# Shaping an antibody Fv against SarZ

The site on SarZ, a bacterial HTH-type transcriptional regulator, is a mostly helical surface where acidic side chains lie close to hydrophobic ones. A binder must cover the oily patches without stranding the neighboring charges away from water or a partner.

Target sequence: MANELLKLENQLCFSLYASTRQMTKIYRPLLKELNITYPQYLTLLVLWEVQTISVKSLGERLFLDSGTLTPMLKRMEENGLITRVRSTSDERVVEISLTKKGIQAEDKAESIPVNFIKHLNLEEEEFLQLKKILAKMMDNFDK

Starting Fv: VH: EVQLQQSGAELVKPGASVKLSCTASGFSITDYKMHWVKQRPEQGLEWIGRINARADTTKYDPKFQGKATITADTSSNSAYLQLSSLTSEDTAVYYCSRNDYGATMAYWGQGTLVTVSA VL: DIQMTQSPSSLSASLGGKVTITCKASQDIYFPRAWYQHKPGKGPRLLIHYFGQLAPGIPSRFSGSGSGRDYSFSISNLEPEDIATYYCLQYVSGYTFGGGTKLEIK

The predicted pose of the binder on its target:
Amino acid sequence: MANELLKLENQLCFSLYASTRQMTKIYRPLLKELNITYPQYLTLLVLWEVQTISVKSLGERLFLDSGTLTPMLKRMEENGLITRVRSTSDERVVEISLTKKGIQAEDKAESIPVNFIKHLNLEEEEFLQLKKILAKMMDNFDK
Amino acid sequence: EVQLQQSGAELVKPGASVKLSCTASGFSITDYKMHWVKQRPEQGLEWIGRINARADTTKYDPKFQGKATITADTSSNSAYLQLSSLTSEDTAVYYCSRNDYGATMAYWGQGTLVTVSA
Amino acid sequence: DIQMTQSPSSLSASLGGKVTITCKASQDIYFPRAWYQHKPGKGPRLLIHYFGQLAPGIPSRFSGSGSGRDYSFSISNLEPEDIATYYCLQYVSGYTFGGGTKLEIK
């Protein structure tokens, strides 16, 4: 008899992992018009709020280190979505800013969250409770 | 304090054009999307369109394509609604609105009455 | 092109009572919807924004719920200042208001 605690179906960690992978598959066709990846989409979400951010602060917002971010940001710059400039006040700081193309991409992206939510097919109460639980988990992980 | 101050009532002839203004205070129109909404006498609300002044982009309800033109002037912190080829069906109160909470229209002007009369 | 069918078109209720207004969308909408109060001579007032959440300063006697295509809005403990026309709005695809509900309090 298998240990119930060791059954895959009883693992919350697998549920989160599998859900995240399926989520990425759902996003891929939604992001096609913008020709961006899911991590690039998350970066744009931050920049649409703040317009300019340091690479360090972006990493803190996205839970990514600079080694992961730098190649992604270079490709976004090559595609004309952002600019990267060293700060005039501190050359160790690289600032990321939206271009006009990056700003205008927000309008093309307006349908993405709604179309993603359709795939979840959750009641609003379930959606809000899930976000609350995940936020609590993230807060506990920082302890 | 967020305020949207709309221009005064307009009496215009059929076939003419009119341009309505909405001046914002308490925020910059480059930070929010500005919407226009129509209400005909004794009828409900109809969304006309919106402008993203930062992106310099607009979207319109298909019913208002060709009828309405939405522009913005960031130096005066104002949005504009131009209505062309006016008919009696354009007689209405026109509201400007600012989004908040994502894309929800949260703050509203006092409305501008446009009367189209021969 | 999403249509919003709001009912009833008019409604009469007693002070302290409860009313419920419904909107049915022509296709599934999820969280981008809102409810507005509109009084003559003023701009509409946002009551409920996406996820059924109350706008700032709106008392908890207002509520909204729903899923898929069917959405409802309720006012409990009716007060004289609740006399108004109420509108639902979807903004999943474009922006479409319901036809409105005139509320009278007798």

The structures and binding effects described here are all computed, and none is measured. H: and L: mark the binder's heavy and light chains, each numbered sequentially rather than by an antibody scheme; residues without a prefix belong to SarZ. Each round modifies the baseline, the best design so far.

## L:F51->L/L:G52->R

Q: In CDR-L2, L:F51 rests on F127 and L128, while L:G52 only grazes E124. What do leucine and arginine do here?

A: The pair is predicted to be advantageous and becomes the baseline. L:L51 keeps both hydrophobic contacts and adds E124. L:R52 forms salt bridges with E124 and E125 and lies against L128, although H:R50 loses its bridge to E110. Pairing the two acids plausibly helps, but neither substitution is tested alone.

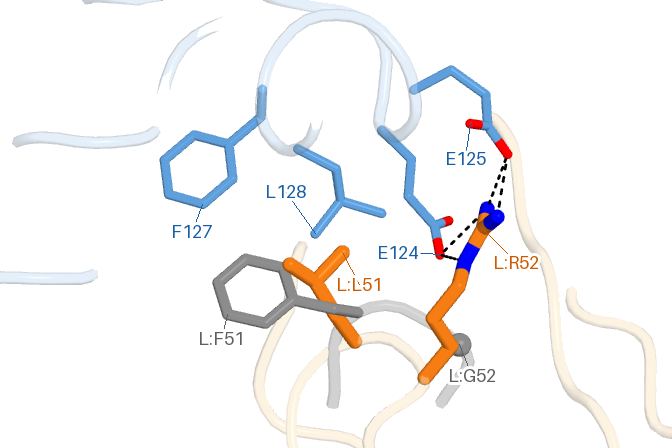
L:F51->L/L:G52->R beside E124, E125, F127 and L128, with old side chains gray, new ones orange and target residues blue. In every panel, a dashed line is a polar contact in that particular model; a bond that most other predictions lack is treated as absent in the text.

## H:K33->T/L:F31->Y

Q: H:K33 in CDR-H1 bridges D107 and E110, and L:F31 in CDR-L1 contacts I117 and F127. How do threonine and tyrosine fare?

A: This variant is far less likely to bind, by the model, and no reliable docked arrangement emerges. Threonine cannot supply lysine's charge, and tyrosine brings a hydroxyl to a hydrophobic patch; either could be responsible.

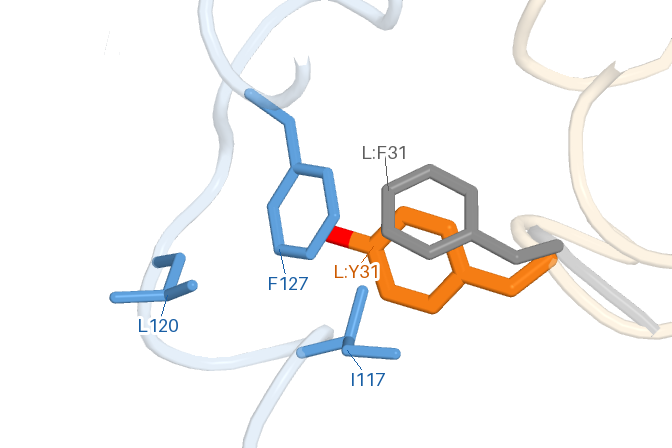
L:F31->Y near I117, L120 and F127, with the variant overlaid on the earlier design's pose.

## L:F31->V

Q: What if only L:F31, spanning I117 and F127, changes, this time to valine?

A: The substitution is expected to reduce affinity. L:V31 holds I117 but loses F127, and the design falls behind despite regaining the bridge from H:R50 to E110. Valine is probably too short to cover both residues.

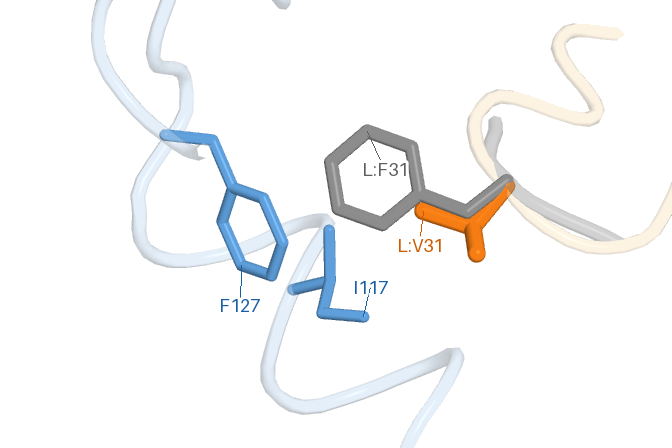
L:F31->V with target residues I117 and F127.

## H:R54->H

Q: H:R54 in CDR-H2 lies along Q51 and I103. What happens with histidine?

A: The result is a poorer predicted binder. H:H54 retains only I103, suggesting that arginine's long, flexible chain is what reaches Q51.

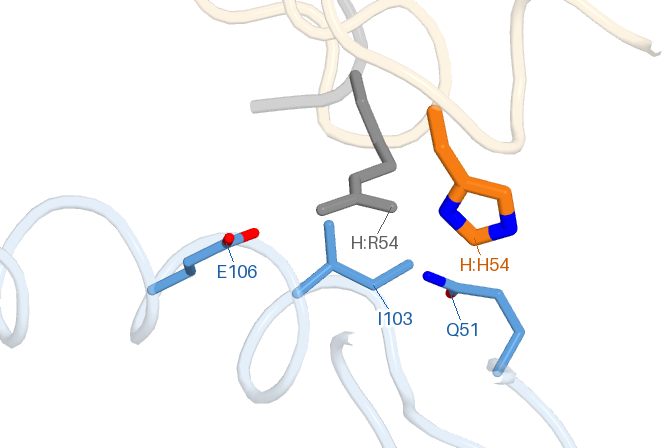
H:R54->H near Q51, I103 and E106.

## H:R50->G/L:R52->Y

Q: H:R50 in CDR-H2 pairs with D107, while L:R52 pairs with E124 and E125 and touches L128. What follows from glycine and tyrosine in their places?

A: The combination is predicted to be severely damaging, and the complex cannot be modelled with confidence. Removing positive charge opposite both acidic clusters is the likely cause, though each arginine's share is unknown.

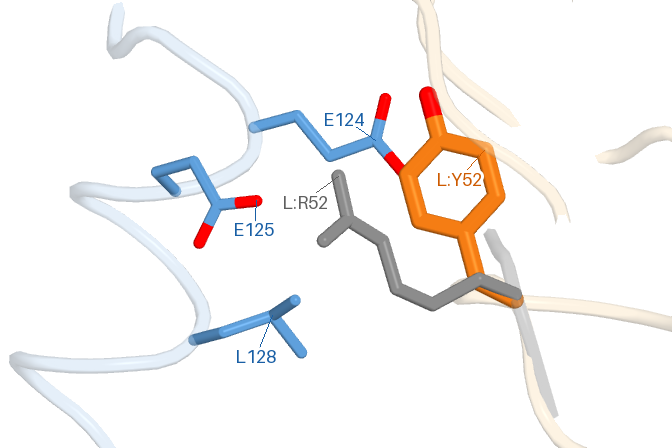
L:R52->Y near E124, E125 and L128, with the variant superimposed on the earlier design's pose.

## L:P32->V/L:L51->S

Q: L:P32 in CDR-L1 sits on V114, and L:L51 contacts E124, F127 and L128. How do valine and serine compare?

A: They are predicted to be tolerated, with no clear gain, so the baseline stays. L:V32 only brushes V114, L:S51 trades its packing for a hydrogen bond to E124, and L:F31 gains contact with E124. Gains and losses may be cancelling.

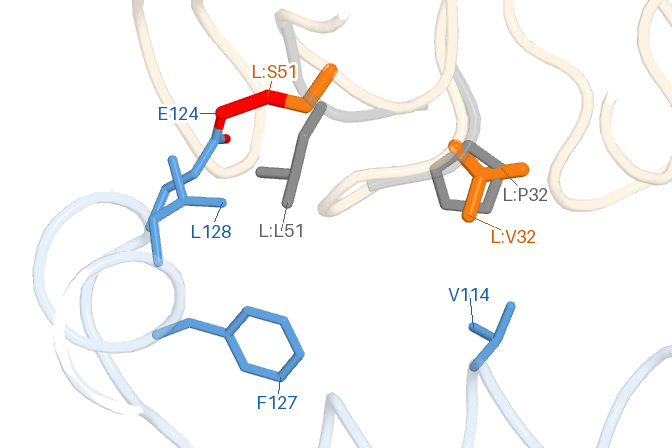
L:P32->V/L:L51->S with V114, E124, F127 and L128.

## H:A55->S/L:R33->K

Q: H:A55 in CDR-H2 nestles against Q104 and hydrogen-bonds to it through the backbone; L:R33 in CDR-L1 bridges E124. What do serine and lysine bring?

A: The variant underperforms in silico. L:K33 keeps the bridge, but H:S55 merely skims K100, I103 and Q104. Elsewhere, L:P32 leaves V114, H:R50 regains E110 and L:F31 meets E124. The lost fit at Q104 may matter, though lysine could also contribute.

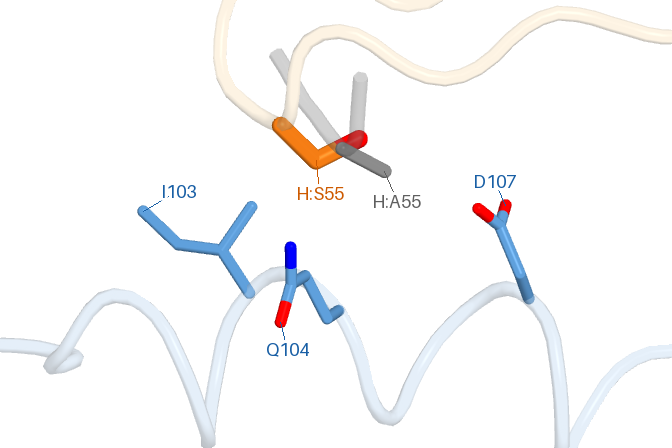
H:A55->S beside I103, Q104 and D107.

## L:P32->V

Q: How does valine alone do in place of L:P32, which rests on V114?

A: It is expected to enhance affinity and is carried forward. L:V32 itself hardly meets V114, but L:F31 gains E123 and E124, and framework residue L:S67 settles against E123. Meanwhile L:L51 loses E124, and L:R52 loses its bridge to that residue. Removing proline's backbone constraint may let the loop reseat. The comparison also suggests that L:L51->S offset this benefit earlier.

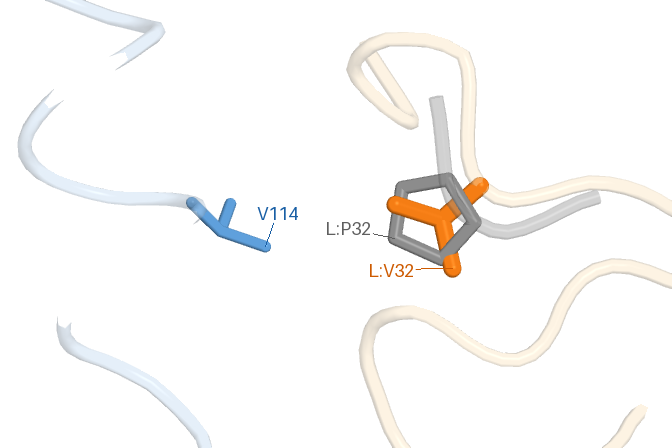
L:P32->V next to V114.

## H:Y101->F/L:R33->F

Q: H:Y101 in CDR-H3 lightly touches E49, and L:R33 pairs with E124. What if both become phenylalanine?

A: This is a much poorer predicted binder. H:F101 packs against E49 and H:K33 gains a bridge to E106, but L:F33 finds no lasting partner. L:S67 also loses its packing on E123 and its hydrogen bond to the E124 backbone. Removing the charge facing E124 is the likelier culprit, though it is not isolated.

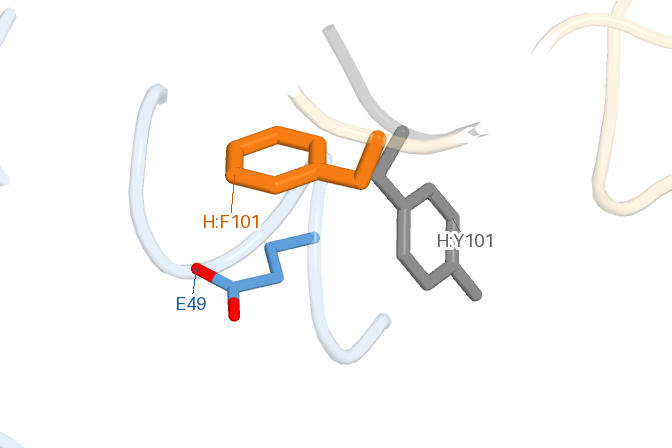
H:Y101->F beside E49.

## H:T57->G/L:V92->D

Q: H:T57 in CDR-H2 hydrogen-bonds to D107, and L:V92 in CDR-L3 leans on V114. What is the effect of glycine and aspartate?

A: Affinity is expected to fall sharply. H:G57 makes no stable contact, L:D92 scarcely reaches V114, and L:F31 and L:S67 lose contacts with E123. New contacts from L:V32 to V114 and L:R52 to E124 do not compensate. Deleting a hydrogen-bonding hydroxyl and placing a charge beside a hydrophobic residue could both be costly.

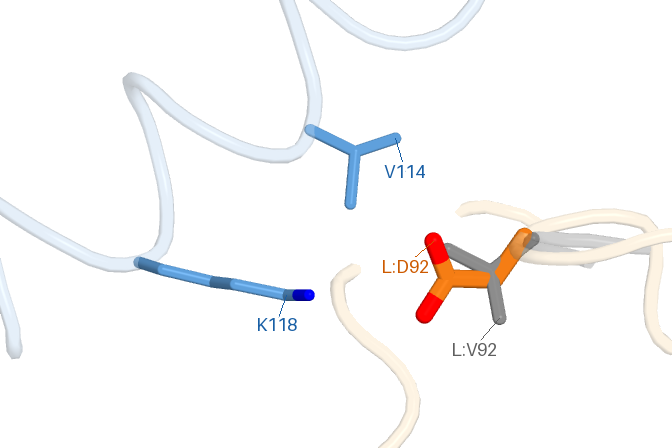
L:V92->D near V114 and K118.

## H:S28->T/L:Y95->H

Q: Neither H:S28 in CDR-H1 nor L:Y95 in CDR-L3 consistently touches SarZ. What comes of threonine and histidine?

A: The pair outperforms the baseline in silico and replaces it. Neither new residue makes steady contact with the target, so the contacts do not explain the gain.

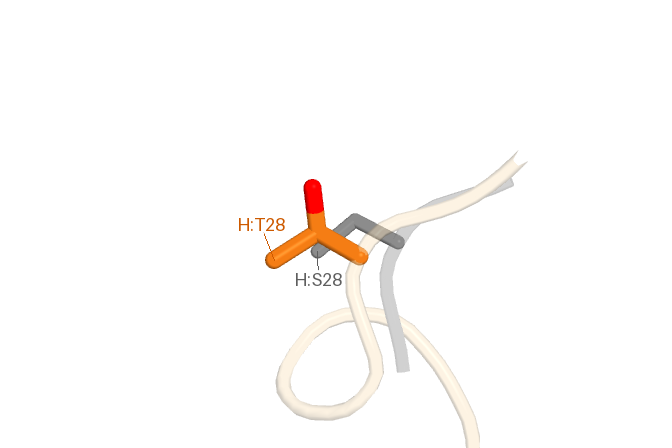
H:S28->T, with no target residue close enough to draw.

## H:D31->N/L:S93->D

Q: H:D31 in CDR-H1 and L:S93 in CDR-L3 also lack stable target contacts. How do asparagine and aspartate fare?

A: By the model, binding is about as likely as before, and the baseline is kept. Both residues remain unengaged, which may be why relocating a negative charge matters little.

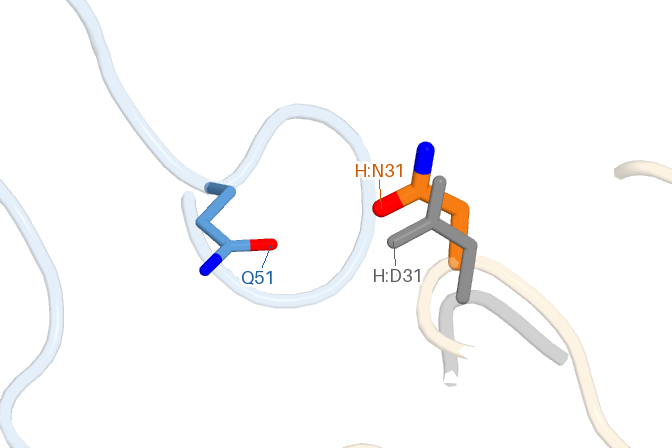
H:D31->N with target residue Q51.

## H:N52->H/L:Y50->W

Q: H:N52 in CDR-H2 now just grazes D107, as L:Y50 in CDR-L2 does I117. What do histidine and tryptophan change?

A: They are predicted to be tolerated without a clear advantage and are not kept. H:H52 hydrogen-bonds to D107, L:W50 packs against I117, H:T57 presses on D107, and L:R52 regains its E124 bridge. Both D107 and I117 already have partners, so further contacts may add little.

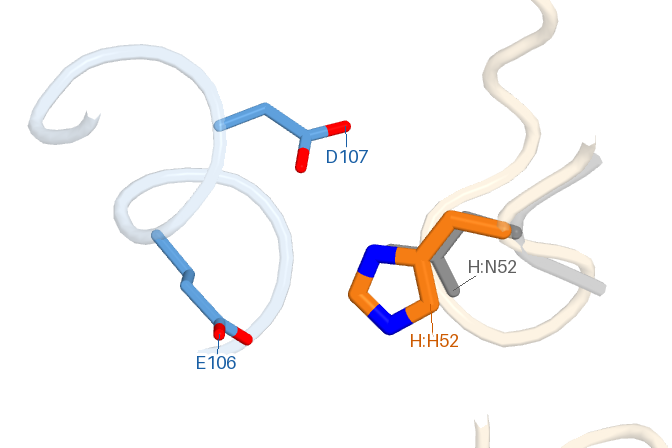
H:N52->H near E106 and D107.

## H:G102->S/L:S93->D

Q: H:G102 in CDR-H3, like L:S93, has no regular partner on SarZ. What happens with serine and aspartate, respectively?

A: Expected affinity is essentially unchanged, and the baseline stands. Neither new side chain engages the target, consistent with small polar changes being accommodated here.

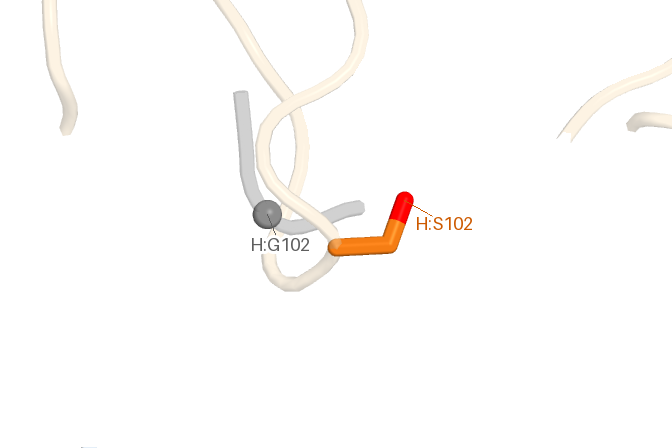
H:G102->S, with no target residue near enough to show.

## The resulting design

The best design carries H:S28->T/L:P32->V/L:F51->L/L:G52->R/L:Y95->H. It is a far better predicted binder than the starting Fv, with a moderately confident modelled interface.

Final Fv: VH: EVQLQQSGAELVKPGASVKLSCTASGFTITDYKMHWVKQRPEQGLEWIGRINARADTTKYDPKFQGKATITADTSSNSAYLQLSSLTSEDTAVYYCSRNDYGATMAYWGQGTLVTVSA VL: DIQMTQSPSSLSASLGGKVTITCKASQDIYFVRAWYQHKPGKGPRLLIHYLRQLAPGIPSRFSGSGSGRDYSFSISNLEPEDIATYYCLQYVSGHTFGGGTKLEIK

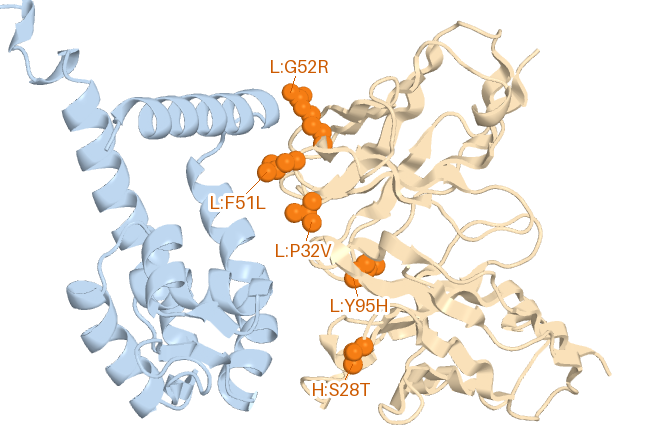
The final complex, with SarZ pale blue, the binder pale orange and side chains that differ from the start as orange spheres.

## What SarZ asks of a binder

The predictions favor positive side chains opposite both acidic clusters: H:K33, H:R50 and H:K59 at D107 and E110, and L:R33 and L:R52 at E124 and E125. Between these, they favor hydrophobic cover, with L:Y30 on V114, I117 and K118, L:V92 on V114, a large ring at L:F31 spanning I117 and F127, and L:L51 on F127 and L128. Valine is preferred to proline at L:32, probably through its effect on neighbors.

The long H:R54 reaches Q51 and I103, the small H:A55 fits Q104, and the hydroxyls of H:T57 and L:S67 suit D107 and the E124 backbone.

The predictions argue against shortening L:F31 or H:R54. With less certainty, since these substitutions come in pairs, they also disfavor removing the acid-facing charges or the H:T57 hydroxyl, putting serine at H:55 or L:51, and placing an acid against V114. Extra contacts alone do not guarantee a better predicted binder.